# Editing a minibinder against a bacterial four-helix bundle

The target is a bacterial four-helix bundle protein. Its site combines an N-terminal loop with a helical surface of aromatic, aliphatic and charged side chains. All structures and binding changes here come from a computational model, not from observation.

Target sequence: MPETKKPIRSFRDLDVYQNAYKAMLIVHKQILPKLPQHEKFDLFDQLSRSTKAVPRLITEGYTKKHQKAGFQKYIDDAHTESNETIVGLEQCKDLYNIESGLCDQLVDSYDKISRQLFNLAEAWDKFTNRRRTSPPSNDTRGADEQRITT

Starting binder, 94 residues: MSLAEKVLKAAKEVLEMDFSDSPDDFIQYMNKRGLKAPSADAAKKGYKKWIKLLQSLQKQIKKYLKKYKKASKKGKKKIIKILIKLIKKQNKLM

The predicted pose of the binder on its target:
Amino acid sequence: MPETKKPIRSFRDLDVYQNAYKAMLIVHKQILPKLPQHEKFDLFDQLSRSTKAVPRLITEGYTKKHQKAGFQKYIDDAHTESNETIVGLEQCKDLYNIESGLCDQLVDSYDKISRQLFNLAEAWDKFTNRRRTSPPSNDTRGADEQRITT
Amino acid sequence: MSLAEKVLKAAKEVLEMDFSDSPDDFIQYMNKRGLKAPSADAAKKGYKKWIKLLQSLQKQIKKYLKKYKKASKKGKKKIIKILIKLIKKQNKLM
Repeated sequence: MPETKKPIRSFRDLDVYQNAYKAMLIVHKQILPKLPQHEKFDLFDQLSRSTKAVPRLITEGYTKKHQKAGFQKYIDDAHTESNETIVGLEQCKDLYNIESGLCDQLVDSYDKISRQLFNLAEAWDKFTNRRRTSPPSNDTRGADEQRITT
Repeated sequence: MSLAEKVLKAAKEVLEMDFSDSPDDFIQYMNKRGLKAPSADAAKKGYKKWIKLLQSLQKQIKKYLKKYKKASKKGKKKIIKILIKLIKKQNKLM
């Protein structure tokens, strides 16, 4: 007996949101507490803010999805924060040998999140540009960042 | 609730869904399918097919709900089987 599958009704239904929220919890519970005290207002603070920013920015983009540039701006910002989180996790591992295996797993998770956010923003641009006659060139955007990281 | 009542409820729920080619529809497609596409152009093409298939399924479900109201007892059983198939196709696309 079939029940209908309903459309997405909340930012909470987005896979990229759920993955970012789950990864954020792991960083806060298992990585951040192991940083030395002198990092409290430096790497600790930076990583805490970037991990919390990713799900928040996805939520803001989803909420503003009917505004011309609203969705893409916040998804691009979430993409940036995901890449900053990768660097922060690599610093935890390389500077302090904090949970090296878990940091590798989290870097892989944020790399997937980062690729999804980049692809979402790029596809969104093509979706919105189908209503325009002449889209501008986009050679200088996040695609160059993705090429450097691979 | 009987099988027929459950199927009719599900069919009506599908008709209440909005597939008007909105940002919500695009995000729905991207969440489960478009992010797995090999490129943004492939995702765009897949989305266009996906939205038209969903719109077509809604039209078919609406048609059979109208026929159900007028059908004999035997015809109603036949239409319920058709609606189950259409709802399964809808769920596969979602």

The binder's second helix runs across the site, its third lies by the target's Lys126 and Phe127, and its first and fourth meet the target's N-terminus. Each candidate is compared with the parent sequence, the best design so far.

## 1. Asp21Trp

Carrying Asp21Trp, the binder is predicted to bind less well. The original loop aspartate only grazes the target's Phe127, and with tryptophan the model cannot place the binder reliably. That faint contact does not explain the loss.

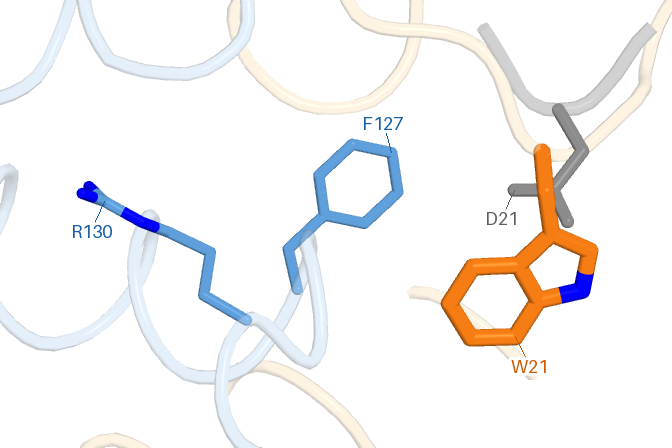
Asp21Trp beside the target's Phe127 and Arg130, with the old side chain gray, the new one orange and target residues blue. Throughout, dashed lines are the polar contacts of just the one model drawn; the text follows the consensus of the predictions, so the two can differ.

## 2. Asp24Glu

Modeling suggests that, upon Asp24Glu, the binder roughly retains its affinity. The longer acid keeps the salt bridge to the target's Lys65 and reaches Ile8, Tyr62 and Trp124. However, the binder repositions and its Phe26 leaves the target's Ala123 and Trp124, so gains and losses may cancel. The parent sequence stays.

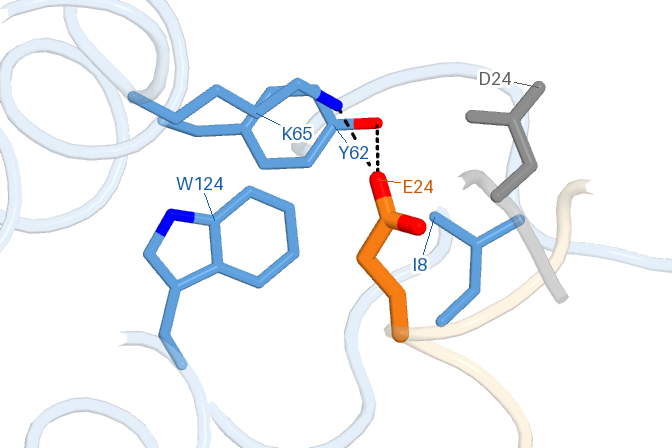
Asp24Glu with the target's Ile8, Tyr62, Lys65 and Trp124, the old binder overlaid on the new pose.

## 3. Val7Met and Tyr47Leu

After Val7Met and Tyr47Leu, the predicted affinity is much lower. Val7 originally brushes the target's Met1, while Tyr47 rests against its Phe127. The candidate has no dependable binding position. Losing the aromatic pairing could matter, but neither edit is tried alone.

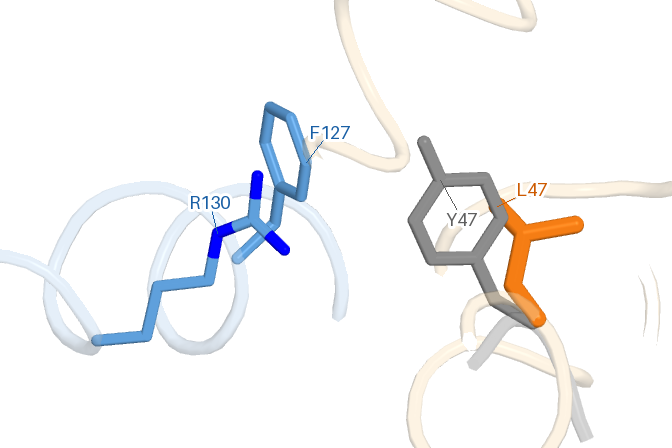
Tyr47Leu near the target's Phe127 and Arg130, overlaid on the earlier pose.

## 4. Met30Arg

Met30Arg likely leaves complex formation about unaffected. Methionine covers the target's Leu120 and Ala123, whereas arginine finds no lasting partner. The binder settles differently, its Asp24 now hydrogen-bonding to the target's Trp124, which may compensate. The edit is not kept.

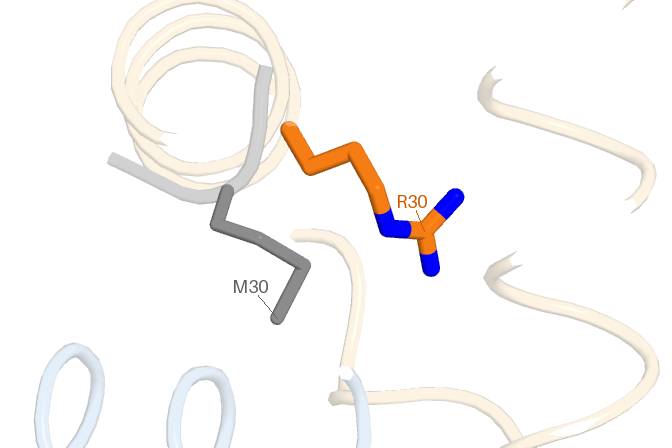
Met30Arg, with the old binder overlaid on the new pose and no target residue close enough to draw.

## 5. Leu35Asn

Carrying Leu35Asn, the binder is improved in predicted binding. Leucine touches the target's Gln116, Asn119 and Leu120. Asparagine stays against Gln116, and its backbone hydrogen-bonds to Asn119. This largely polar patch may suit a small amide better than a hydrophobic group. The candidate becomes the parent sequence.

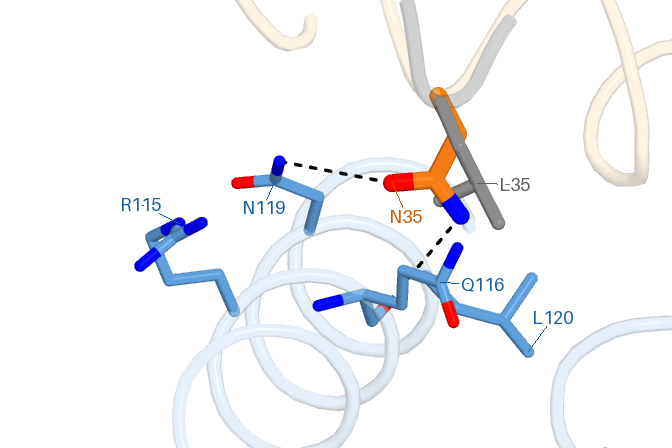
Leu35Asn with the target's Arg115, Gln116, Asn119 and Leu120.

## 6. Asn91Gly and Met94Tyr

Modeling suggests that, upon Asn91Gly and Met94Tyr, the binder loses affinity. Asn91 hydrogen-bonds to the target's backbone at Glu3 and Lys5, which a glycine hardly reaches. Tyr94 keeps methionine's contacts with the target's Lys5 and Pro7, while the binder's Asn35 loses its backbone bond. The missing amide is a plausible cause, though the edits are not separated.

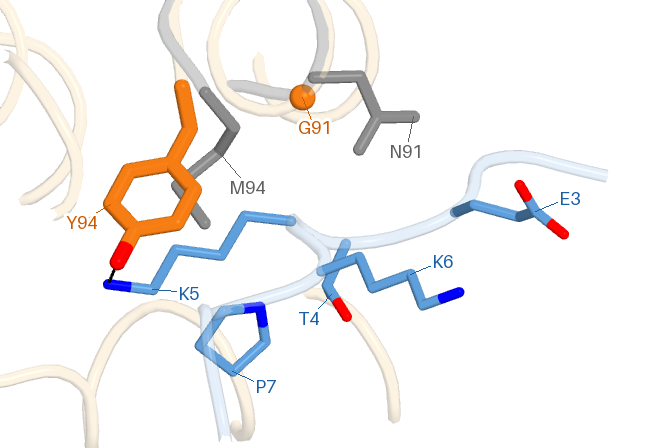
Asn91Gly and Met94Tyr along the target's Glu3 to Pro7.

## 7. Ala40Lys

After Ala40Lys, the computed affinity is lower. Alanine sits against the target's Glu122, Ala123 and Lys126. Lysine forms a salt bridge to Glu122 but gives up Ala123, and the binder's Asp41 no longer rests against Lys126. A close fit may be worth more here than an added charge pair.

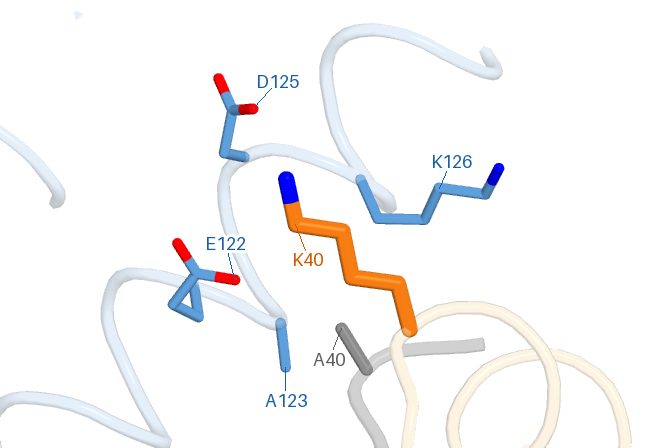
Ala40Lys with the target's Glu122, Ala123, Asp125 and Lys126.

## 8. Gln28Tyr

Gln28Tyr is predicted to disfavor complex formation. Both side chains contact the target's Pro7 and Ile8, but only glutamine hydrogen-bonds to the Ile8 backbone. The salt bridge from the binder's Lys32 to the target's Asp15 also disappears. The ring seems a poor substitute for a well-placed amide.

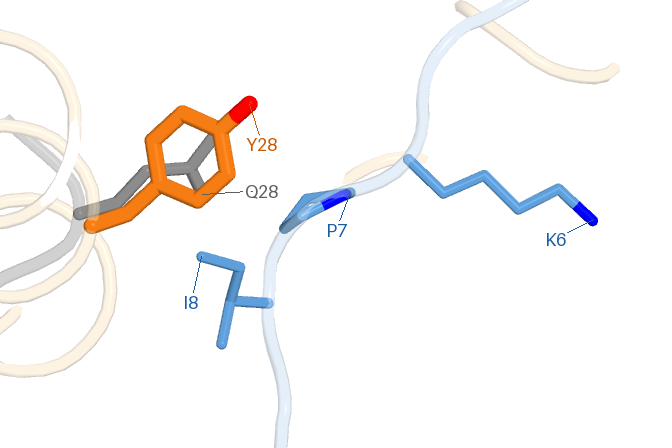
Gln28Tyr with the target's Lys6, Pro7 and Ile8.

## 9. Asn31Lys

Carrying Asn31Lys, the binder is strongly impaired in predicted binding. Asparagine nestles among the target's Ile8, Leu14 and Asp15, hydrogen-bonding to the Asp15 backbone. With lysine, the model finds no convincing complex. Despite the nearby negative charge, the long side chain may not fit.

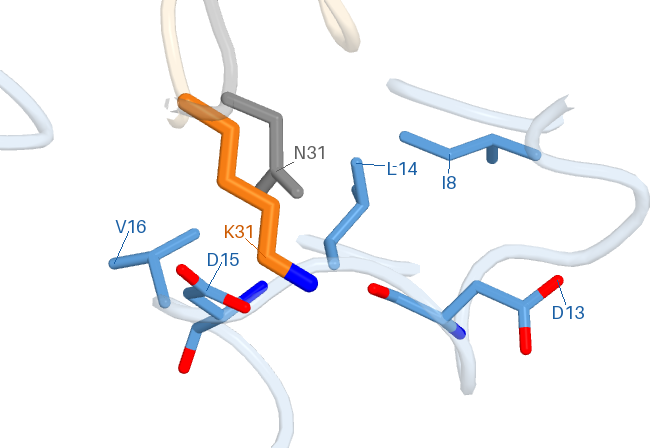
Asn31Lys near the target's Ile8 and Asp13 to Val16, overlaid on the earlier pose.

## 10. Lys44Leu

Modeling suggests that, upon Lys44Leu, the binder gains affinity. Lysine touches only the target's Lys126, while leucine also reaches Phe127 and Arg130. It probably benefits from covering the ring and the nonpolar stems of the basic residues without adding positive charge. The edit joins the parent sequence.

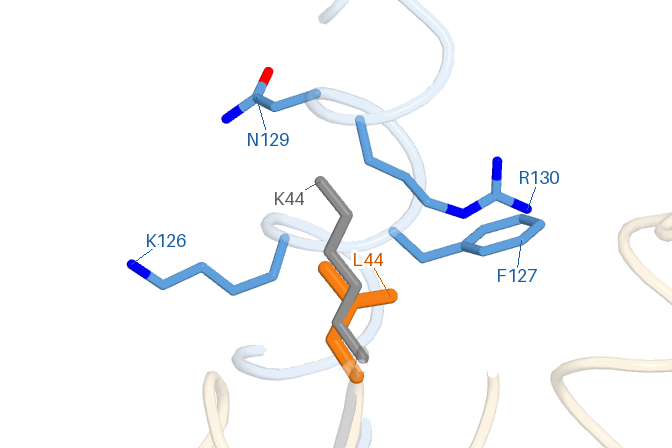
Lys44Leu with the target's Lys126, Phe127, Asn129 and Arg130.

## 11. Asp24Val and Asn31Asp

After Asp24Val and Asn31Asp, the predicted affinity is higher. Valine gives up the salt bridge to the target's Lys65 but stays against that residue and adds Ile8. Asp31 hydrogen-bonds to the target's backbone at Val16 as well as Asp15, despite the latter's like charge. The binder's Ile27 also reaches the target's Leu14. Either edit could be responsible, and both are carried forward.

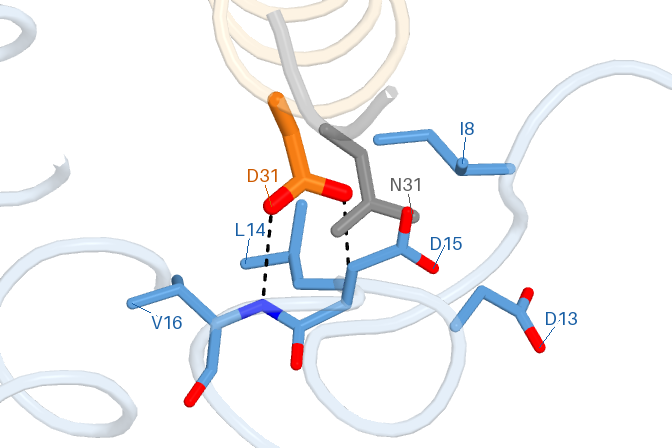
Asn31Asp with the target's Ile8 and Asp13 to Val16.

## 12. Leu44Arg

Leu44Arg likely disfavors complex formation. Arginine loses leucine's contacts with the target's Lys126 and Phe127 and puts a positive charge beside Arg130. Like lysine before it, a basic residue seems less suited to this patch than leucine.

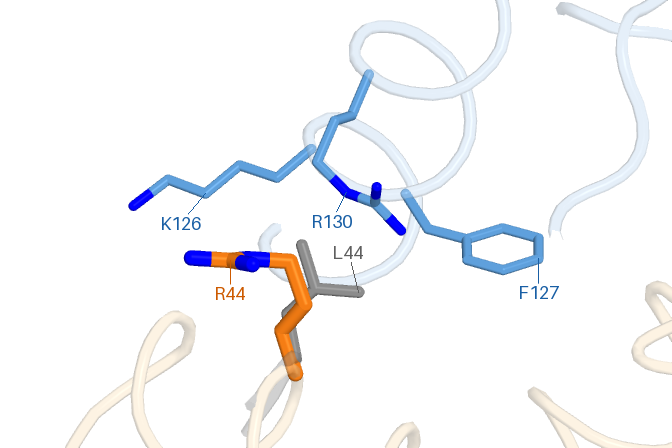
Leu44Arg with the target's Lys126, Phe127 and Arg130.

## 13. Leu3Ile and Ala10Tyr

Carrying Leu3Ile and Ala10Tyr, the binder is predicted to bind far more weakly. Ile3 loosens leucine's contact with the target's Met1, while Tyr10 lies along Met1 to Thr4, a stretch alanine scarcely meets. The binder moves, pulling its Phe26 off the target's Ala123 and Trp124. The pair may buy peripheral contact at the center's expense.

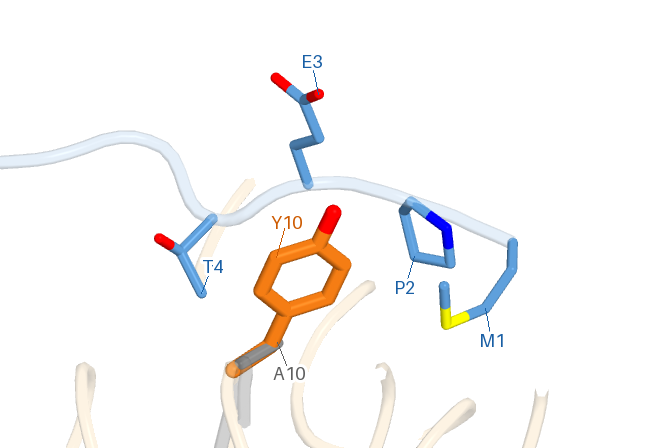
Ala10Tyr along the target's Met1 to Thr4, the old binder overlaid on the new pose.

## 14. Phe26Leu and Asp31Phe

Modeling suggests that, upon Phe26Leu and Asp31Phe, the binder loses much of its affinity. Leu26 keeps the target's Trp124 and Phe127 but misses Ala123. Phe31 contacts the target's Leu14, Val16, Phe71 and Leu120, yet cannot make aspartate's hydrogen bonds to the backbone. Either loss could contribute.

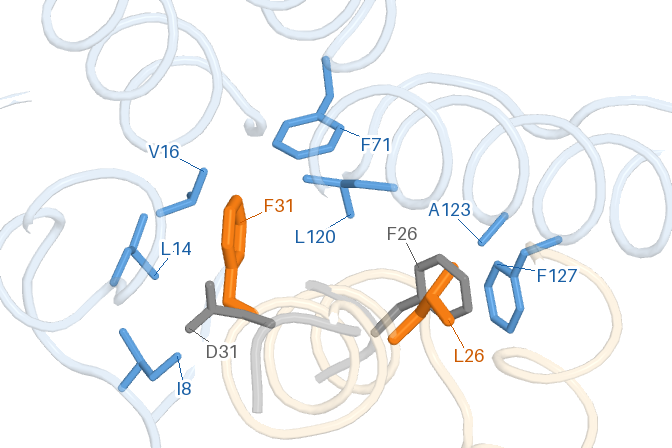
Phe26Leu and Asp31Phe with target residues including Leu14, Val16, Phe71, Ala123 and Phe127.

## 15. Pro23Ile

After Pro23Ile, the computed affinity is much lower. Proline fits against the target's Lys65, His66 and Trp124. Isoleucine keeps only Trp124 and adds Phe127, and the binder shifts, its Phe26 again leaving Ala123 and Trp124. Proline's compact, rigid ring may help seat the second helix.

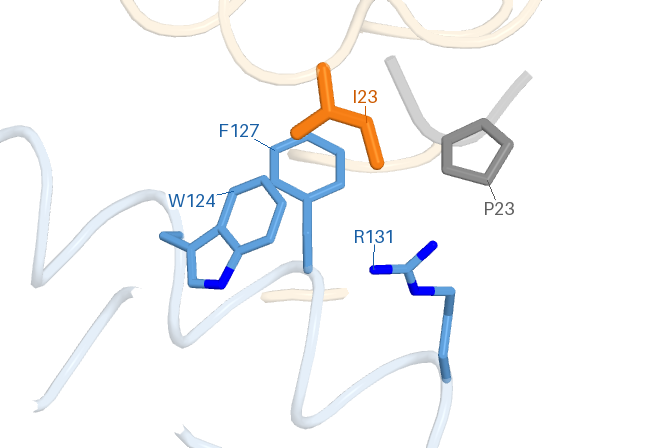
Pro23Ile with the target's Trp124, Phe127 and Arg131, the old binder overlaid on the new pose.

## What this target wants

The best design is candidate 11, carrying Asp24Val, Asn31Asp, Leu35Asn and Lys44Leu. It is predicted to bind far better than the start, with a confidently modeled interface.

Final sequence: MSLAEKVLKAAKEVLEMDFSDSPVDFIQYMDKRGNKAPSADAALKGYKKWIKLLQSLQKQIKKYLKKYKKASKKGKKKIIKILIKLIKKQNKLM

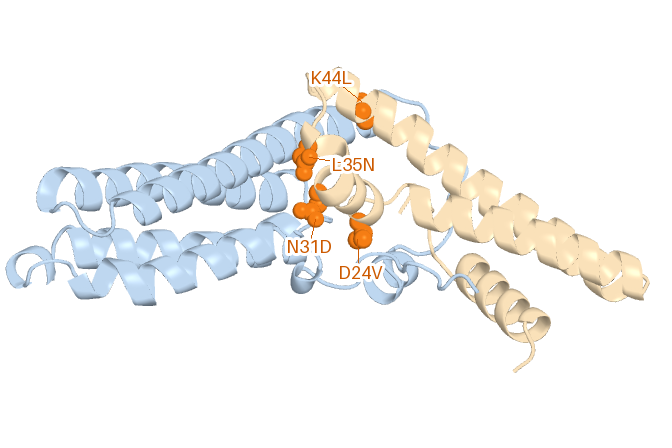
The final complex, with the target pale blue, the binder pale orange and the changed side chains as orange spheres.

The predictions favor a nonpolar center on the binder's second helix. Pro23, Phe26 and Ile27 gather around the target's Trp124, with Val24 reaching its Ile8. On the third helix, they favor a small residue at 40 and leucine at 44, which joins the aromatic Tyr47 against the target's Phe127.

Around that center, they favor compact polar groups that bond to the target's backbone: glutamine at binder position 28, aspartate or asparagine at 31, and probably asparagine at 91. Asparagine also suits 35. The binder's Asp21, Lys32 and Asp41 form modeled salt bridges with the target's Arg130, Asp15 and Lys126, respectively.

The predictions argue against positive charge at binder positions 31, 40 and 44, bulky rings at 21 and 28, and trading Pro23 for isoleucine. They generally favor preserving close fits and backbone hydrogen bonds over adding bulk to reach more of the target.